User: What does the starting design look like, and how does it sit on the target, a cupin from Actinocatenispora?

Target sequence: MPALSYADAPTVEAHGISARPMAVPSRGSTELAIWYLTVPPHSDPQQHSVDREEVFVVRSGVLSGHIDGAAVAAGPGDALLVPPGVEFAVGNSGDEPAVALVCTSAGVTATVQGAPVTPPWSR

Starting binder sequence: NKRKPLMSEGEREEFKREADALIDEYLKDDPKAQLFAILLSGQVDVLIDEGATIEELREAVAPARIKNPDLYEELMKLLERYHDAGLIAN

Co-folded model of the target and the binder:
């Protein structure tokens, strides 16, 4: 079982959002999907749900938004917990990038207004 | 488990550019579709670099029909064109 190098992890970027898969099925995990997520300053949150429990552990900056209608904010060292099936929208209203470690189950599917889509960084 | 794309690096970049242009054309002015556009674009990019089969790519594109049927049709036409040219695996 090798160490999964941060330096060797691929980066998946789209529209300012940057994700770096760490422990995901394409890198040998079987049960978990774990990636770093970088959210640029002043990023508008987008409402969606995921079909598996998802946790954001904040490394730097601040994530803020709503989970199941309740306002949330998390700074470095804090975690946000999203239960399966609830709508949430988490973004970055601050002036600095926010970085979080995202942890969920392998095989997670996002739903955006009824349209299922697999986050590319969770594969 | 170690698939190799049939497309060259340049061909994959051209495909990604064409797919992104379609996604942008149909979704850029829909504020409710921006996360979907991001995720779809990224999924297509990853699948193309992995050498995904035509069926895997069709499956990845299928949810676009829910958001914008015209985008879905154009993405399917793009996939079939590259597949017919021998650039996407069966």
């Amino acid at each position: 079982m090798p160490a999964l190098s941060y330096a060797d992890a691929p980066t998946v970027e789209a529209h300012g959002i940057s994700a770096r898969p760490m422990a995901v099925p394409s890198r040998g995990s079987t049960e978990l999907a774990i990636w770093y997520l970088t959210v640029p300053p002043h990023s508008d949150p987008q409402q969606h749900s995921v079909d598996r429990e998802e946790v954001f552990v904040v490394r730097s900056g601040v994530l803020s938004g709503h989970i199941d209608g309740a306002a949330v904010a998390a700074g470095p060292g804090d975690a946000l917990l999203v239960p399966p099936g609830v709508e949430f929208a988490v973004g970055n209203s601050g002036d600095e990038p926010a970085v979080a470690l995202v942890c969920t189950s392998a095989g997670v599917t996002a739903t955006v207004q009824g349209a299922p889509v697999t986050p590319p960084w969770s594969r | 488990n170690k698939r190799k794309p049939l497309m060259s690096e340049g061909e994959r970049e051209e495909f990604k550019r064409e797919a992104d242009a379609l996604i942008d054309e149909y979704l850029k002015d829909d504020p409710k579709a921006q996360l979907f556009a991001i995720l779809l674009s990224g999924q297509v990019d990853v699948l193309i670099d992995e050498g995904a089969t035509i069926e895997e790519l069709r499956e990845a594109v299928a949810p676009a029909r829910i958001k914008n049927p015209d985008l879905y049709e154009e993405l399917m036409k793009l996939l079939e064109r590259y597949h017919d040219a021998g650039l996407i695996a069966n």

Model: It is a 90-residue minibinder that meets the cupin with its second and third helices. All structures here, and the effect of every sequence change, are computed predictions rather than measurements.

On helix 2, the binder's Leu35, Phe36 and Leu39 cover a mostly nonpolar target surface that includes Val112, Ala115, Val117, Pro119 and Trp121. Binder Ile38 rests against target Ala14 and His15, Lys32 lies along target Gln113, and Glu50 forms a salt bridge with target Arg123. From helix 3, Pro63, Ile66 and Lys67 meet the target between Gln113 and Pro116.

User: How does a variant with L35W and F36M fare?

Model: It ranks far worse than the start. Binder Leu35 fits against the target's Gln46, His48 and Val112, with a hydrogen bond from its backbone to Gln46, while Phe36 covers Val112, Ala115 and Val117. The variant has no reliable placement. Both new residues are hydrophobic, so shape may matter here, though their effects cannot be separated.

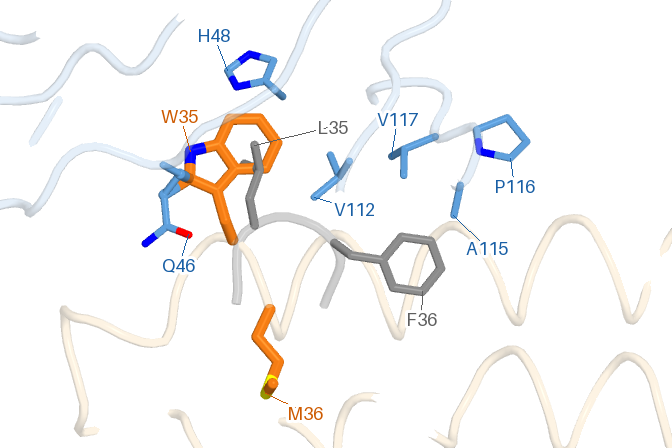
L35W and F36M near target Gln46, His48, Val112 and Val117, with old side chains in gray, new ones in orange and target residues in blue. These views use one predicted model apiece and draw its polar contacts as dashes; the discussion ignores those that don't recur across predictions.

User: What about V46L, farther along helix 2?

Model: The ranking is essentially unchanged. Binder Val46 only grazes the target's Pro120 and Arg123. The longer leucine settles against Pro120, but that brings no evident gain, and the starting design remains the current lead.

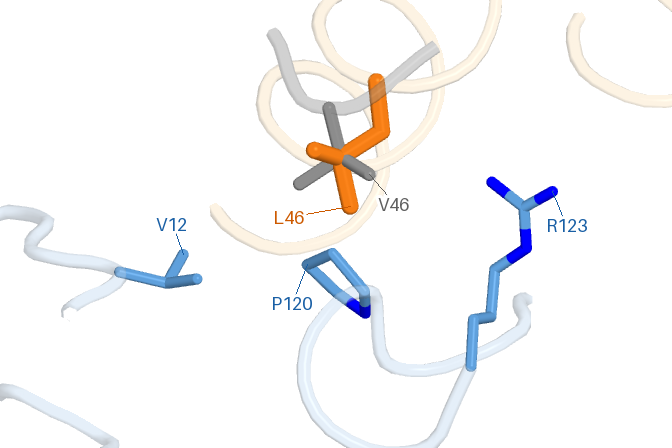
V46L beside target Pro120 and Arg123.

User: And L39E?

Model: This variant underperforms badly in silico. Binder Leu39 sits among the target's Val117, Pro119 and Trp121, and with glutamate there the predicted complex becomes uncertain. Burying a carboxylate in such nonpolar surroundings probably costs it water without supplying a compensating charge.

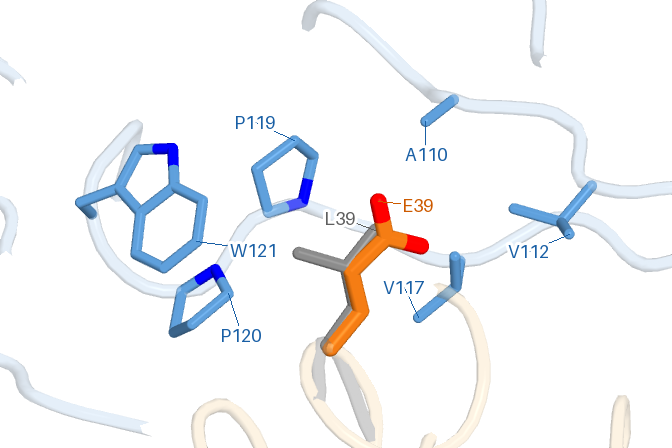
L39E laid onto the earlier design's pose, near target Val117, Pro119 and Trp121.

User: What does Q34M do?

Model: It ranks about level with the lead and is not kept. Binder Gln34 brushes the target's Gln46, and methionine makes fuller contact with it. This spot appears to accept a flexible side chain, polar or not.

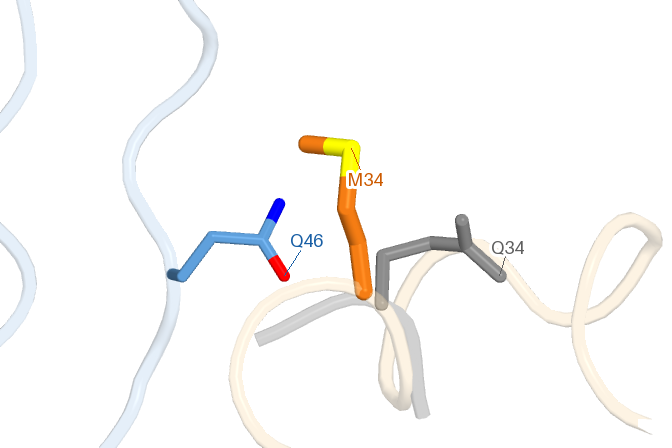
Q34M next to target Gln46.

User: How about L39I together with E50L?

Model: The pair ranks far worse. In the lead, binder Leu39 contacts target Val117, Pro119 and Trp121, and Glu50 pairs with target Arg123. The variant cannot be positioned with confidence. Isoleucine branches closer to the backbone and may fit poorly, while leucine cannot form a salt bridge, so either could be responsible.

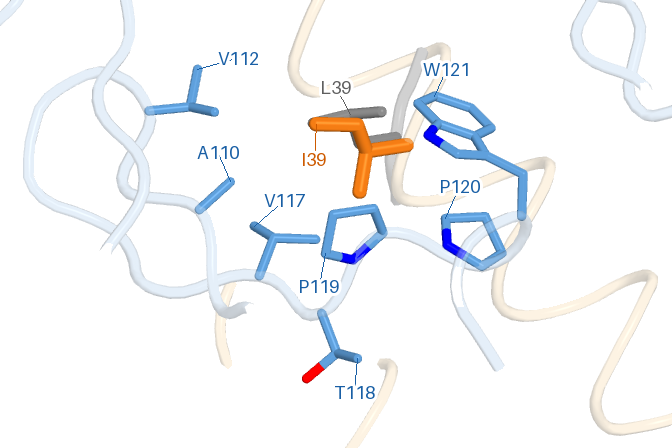
L39I near target Val117, Pro119 and Trp121.

User: What happens with P31G and L39M?

Model: This variant outperforms the start in silico and becomes the current lead. Binder residue 31 skims the target's Gln46 whether it is proline or glycine. Met39 keeps leucine's contacts with target Val117, Pro119 and Trp121 and also reaches Ala110 and Pro120. A long, unbranched side chain plausibly follows this surface more closely, although this comparison alone cannot divide the credit.

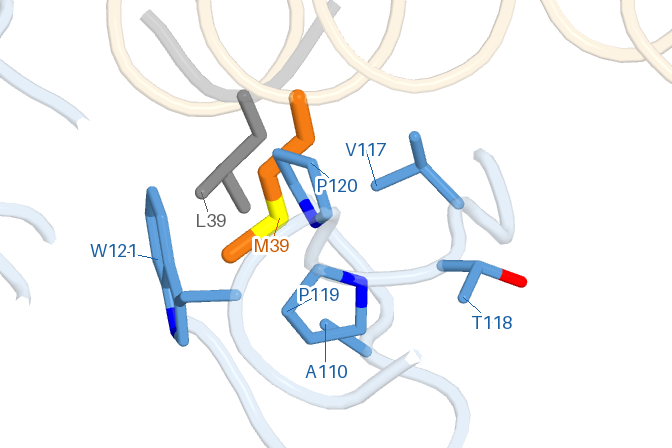
L39M among target Ala110, Val117, Pro119, Pro120 and Trp121.

User: With those carried forward, how does Q34F do?

Model: It ranks worse. Binder Gln34 lightly touches the target's His15 and Gln46, and phenylalanine presses against both, so the added contact does not explain the decline. Since methionine is tolerated in the starting design, the ring's rigid bulk is a likelier problem than its hydrophobicity.

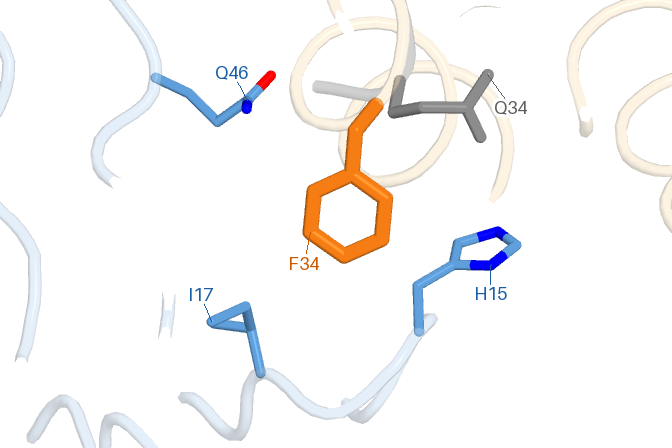
Q34F with target His15, Ile17 and Gln46.

User: What about V46L combined with A60L?

Model: Together they rank better, and both enter the current lead. Binder Val46 here contacts target Arg123, and leucine adds Pro120, whose ring suits a nonpolar partner. Binder residue 60, on helix 3, has no consistent contact with the target before or after. V46L alone is neutral in the starting design, so the gain could reflect the new background, an effect of Leu60 within the binder, or both.

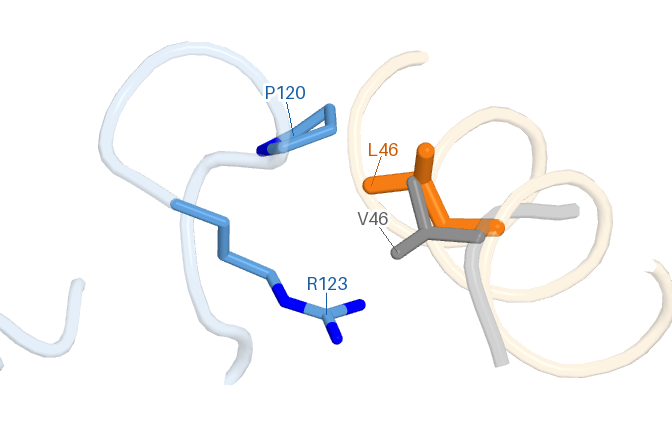
V46L alongside target Pro120 and Arg123.

User: And G42A with L46Q?

Model: That variant falls far below the lead in the ranking. Binder Gly42 is just within reach of target Pro120, and alanine makes firmer contact. Binder residue 46 trades nonpolar packing against Pro120 and Arg123 for hydrogen bonds to the Pro120 backbone and to Arg123. Those bonds may not repay the cost of taking an amide out of water, or the added methyl may crowd the proline.

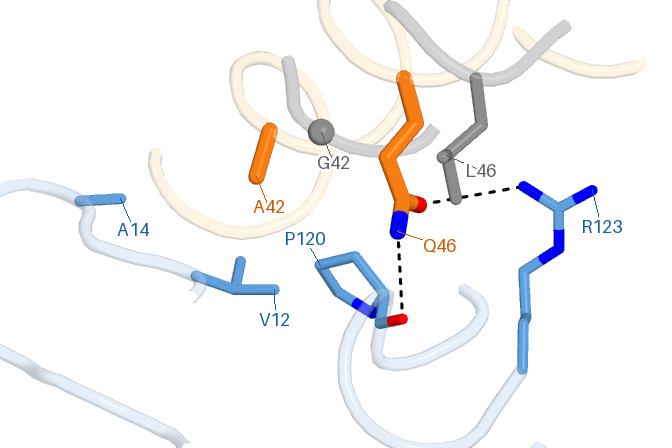
L46Q and G42A near target Pro120 and Arg123.

User: How do L35A and F36S compare?

Model: They underperform by a wide margin in silico. In the lead, binder Leu35 lies against target Gln46 and His48, and Phe36 against Val112, Ala115 and Val117. With the substitutions, no dependable binding mode emerges. Shrinking both side chains presumably strips away much of the hydrophobic contact in this region.

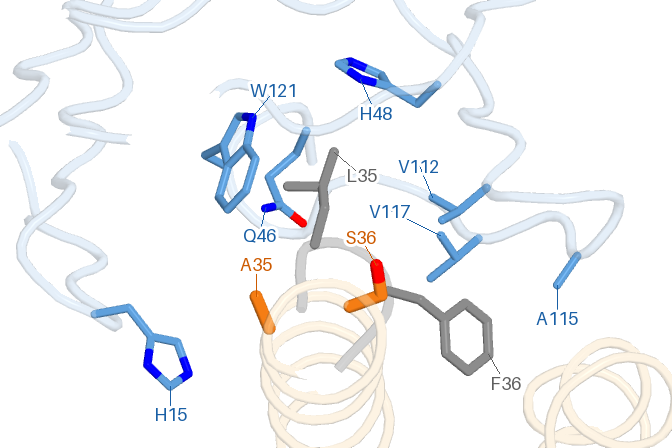
L35A and F36S laid onto the earlier design's pose, near target Gln46, His48, Val112 and Val117.

User: What does Q34F do in the current lead?

Model: Here it ranks far worse. Binder Gln34 now forms a hydrogen bond to target His15, which phenylalanine cannot reproduce, and the variant's placement is doubtful. Losing that bond on top of adding a rigid ring may explain why the penalty is larger in this background.

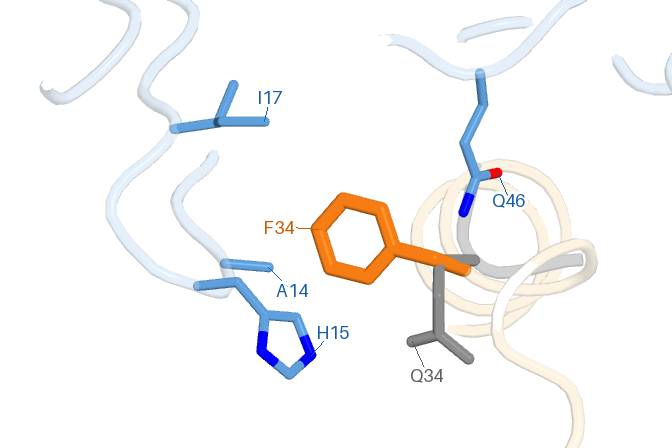
Q34F near target Ala14, His15, Ile17 and Gln46.

User: What about L46R and E50R?

Model: The ranking is much worse, and the predicted arrangement is unreliable. Binder Leu46 normally rests against target Pro120 and Arg123, while Glu50 offsets the charge of Arg123. The substitutions remove the salt bridge and put positive charges near that arginine, so repulsion is a reasonable inference.

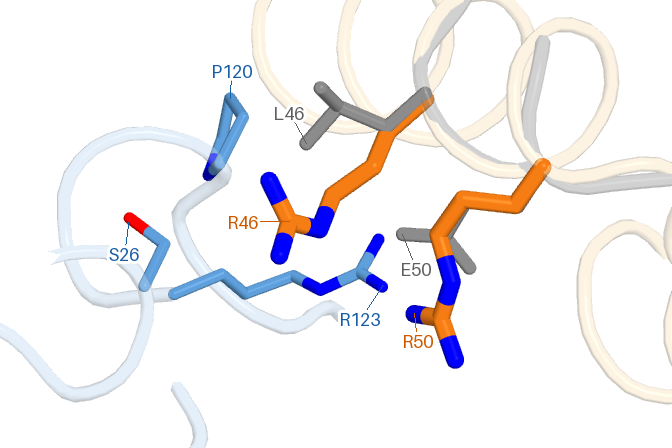
L46R and E50R laid onto the earlier design's pose, near target Pro120 and Arg123.

User: How does L40Y with L47A turn out?

Model: It underperforms heavily in silico. Binder Tyr40 leans on target Val117, which Leu40 only grazes, and Ala47 gives up a faint contact with target Arg123. Elsewhere, binder Gln43 gains a hydrogen bond to target Thr118, and Lys32 loses contact with target Gln113. These shifts do not clearly account for so large a drop. The leucines may help support the binder's own fold.

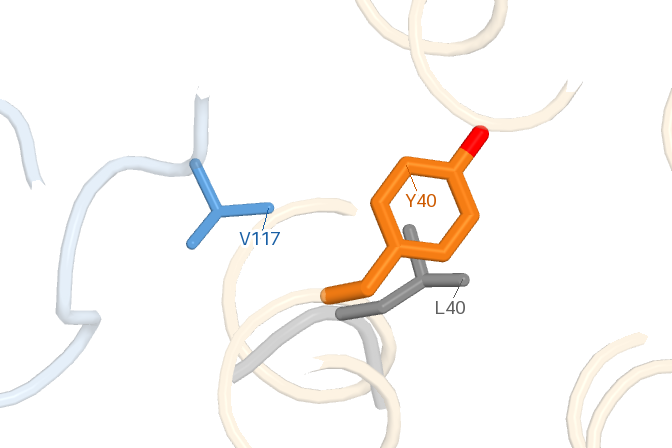
L40Y beside target Val117.

User: And G31P, which restores the original proline?

Model: It ranks about the same, so Gly31 stays. With either residue, the binder's backbone forms a hydrogen bond to target Gln46. This indifference suggests that L39M supplies most of the gain from the earlier P31G and L39M pair.

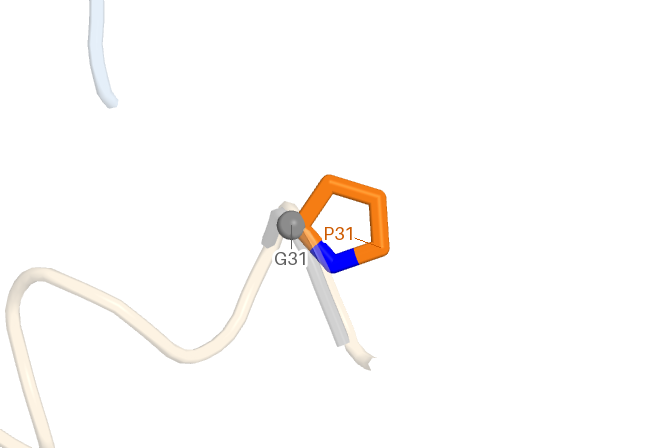
G31P, with no target residue close enough to be drawn.

User: What is the result of I38F with E50L?

Model: This variant ranks far worse. Binder Ile38 nestles against target Ala14, His15 and Trp121, and Glu50 pairs with target Arg123, but the variant has no trustworthy position on the target. The phenyl ring may be too large, the salt bridge may be missed, or both.

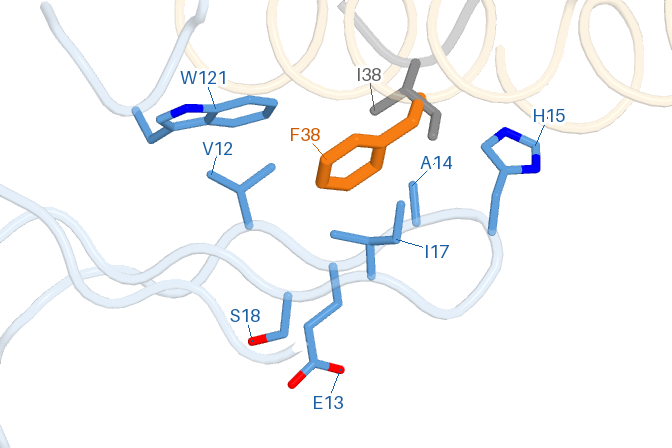
I38F near target Ala14, His15 and Trp121.

User: What about K67I, on helix 3?

Model: It strongly outperforms the lead in silico and takes its place. Binder Lys67 lies against target Gln113 and Ala115 and forms a hydrogen bond to Gln113. Isoleucine loses the bond but keeps contact with both residues. A compact hydrophobic side chain probably covers this strand surface at less cost than a flexible, charged one. As the only substitution, it gets the credit.

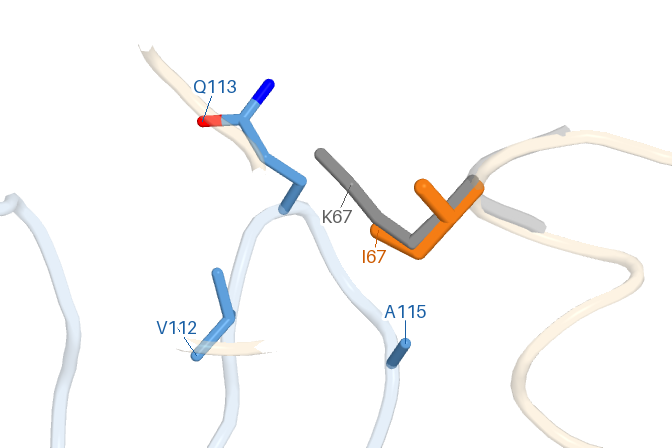
K67I with target Val112, Gln113 and Ala115.

User: And Q43M with R65K?

Model: The ranking hardly moves, and neither is kept. Binder Gln43 contacts target Thr118 and Pro120, with hydrogen bonds to the Thr118 backbone and to Arg123. Methionine replaces those bonds with packing against the same residues, apparently an even exchange. Binder residue 65 makes no lasting target contact as arginine or lysine.

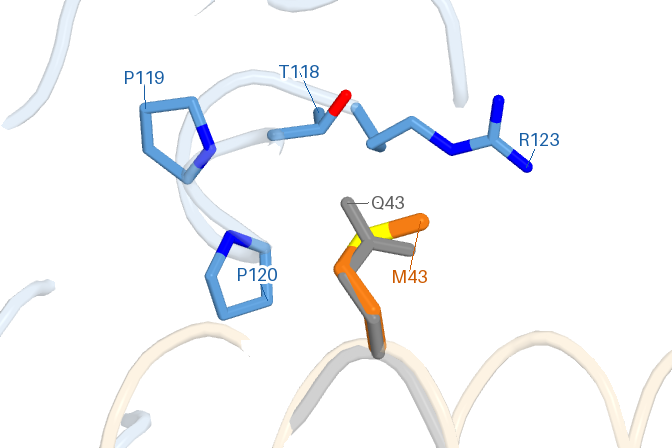
Q43M near target Thr118, Pro120 and Arg123.

User: Which design is best overall?

Model: The one carrying P31G, L39M, V46L, A60L and K67I. It ranks far better than the start, and its interface is predicted with confidence.

Final binder sequence: NKRKPLMSEGEREEFKREADALIDEYLKDDGKAQLFAIMLSGQVDLLIDEGATIEELRELVAPARIINPDLYEELMKLLERYHDAGLIAN

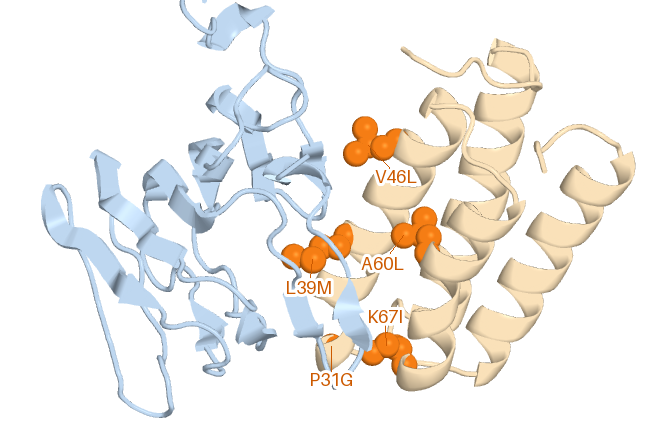
The whole final complex, with the target in pale blue, the binder in pale orange and side chains that differ from the start as orange spheres.

User: So what does this target want from a binder?

Model: The predictions favor a closely fitted hydrophobic face on helix 2. Binder Leu35 and Phe36 cover the target around His48, Val112 and Val117, and Ile38 meets Ala14, His15 and Trp121. These are changed only in paired substitutions, so their individual requirements remain uncertain. Binder position 39 does best with flexible, nonpolar methionine reaching from target Ala110 to Trp121. On helix 3, the clearest single gain comes from isoleucine at 67 against target Gln113 and Ala115, with binder Pro63 and Ile66 also contacting that stretch.

Near target Pro120 and Arg123, the favored combination is binder Gly42, a nonpolar residue such as leucine at 46, and Glu50. Every variant lacking that glutamate ranks far worse, although each carries another substitution too. Binder positions 31 and 43 appear more permissive.

The predictions argue against a negative charge at binder position 39, a phenyl ring at 34, shrinking 35 and 36 together, and positive charges facing target Arg123. Extra contacts or hydrogen bonds do not by themselves improve predicted binding: the side chain also has to suit the shape and polarity of the surface it meets.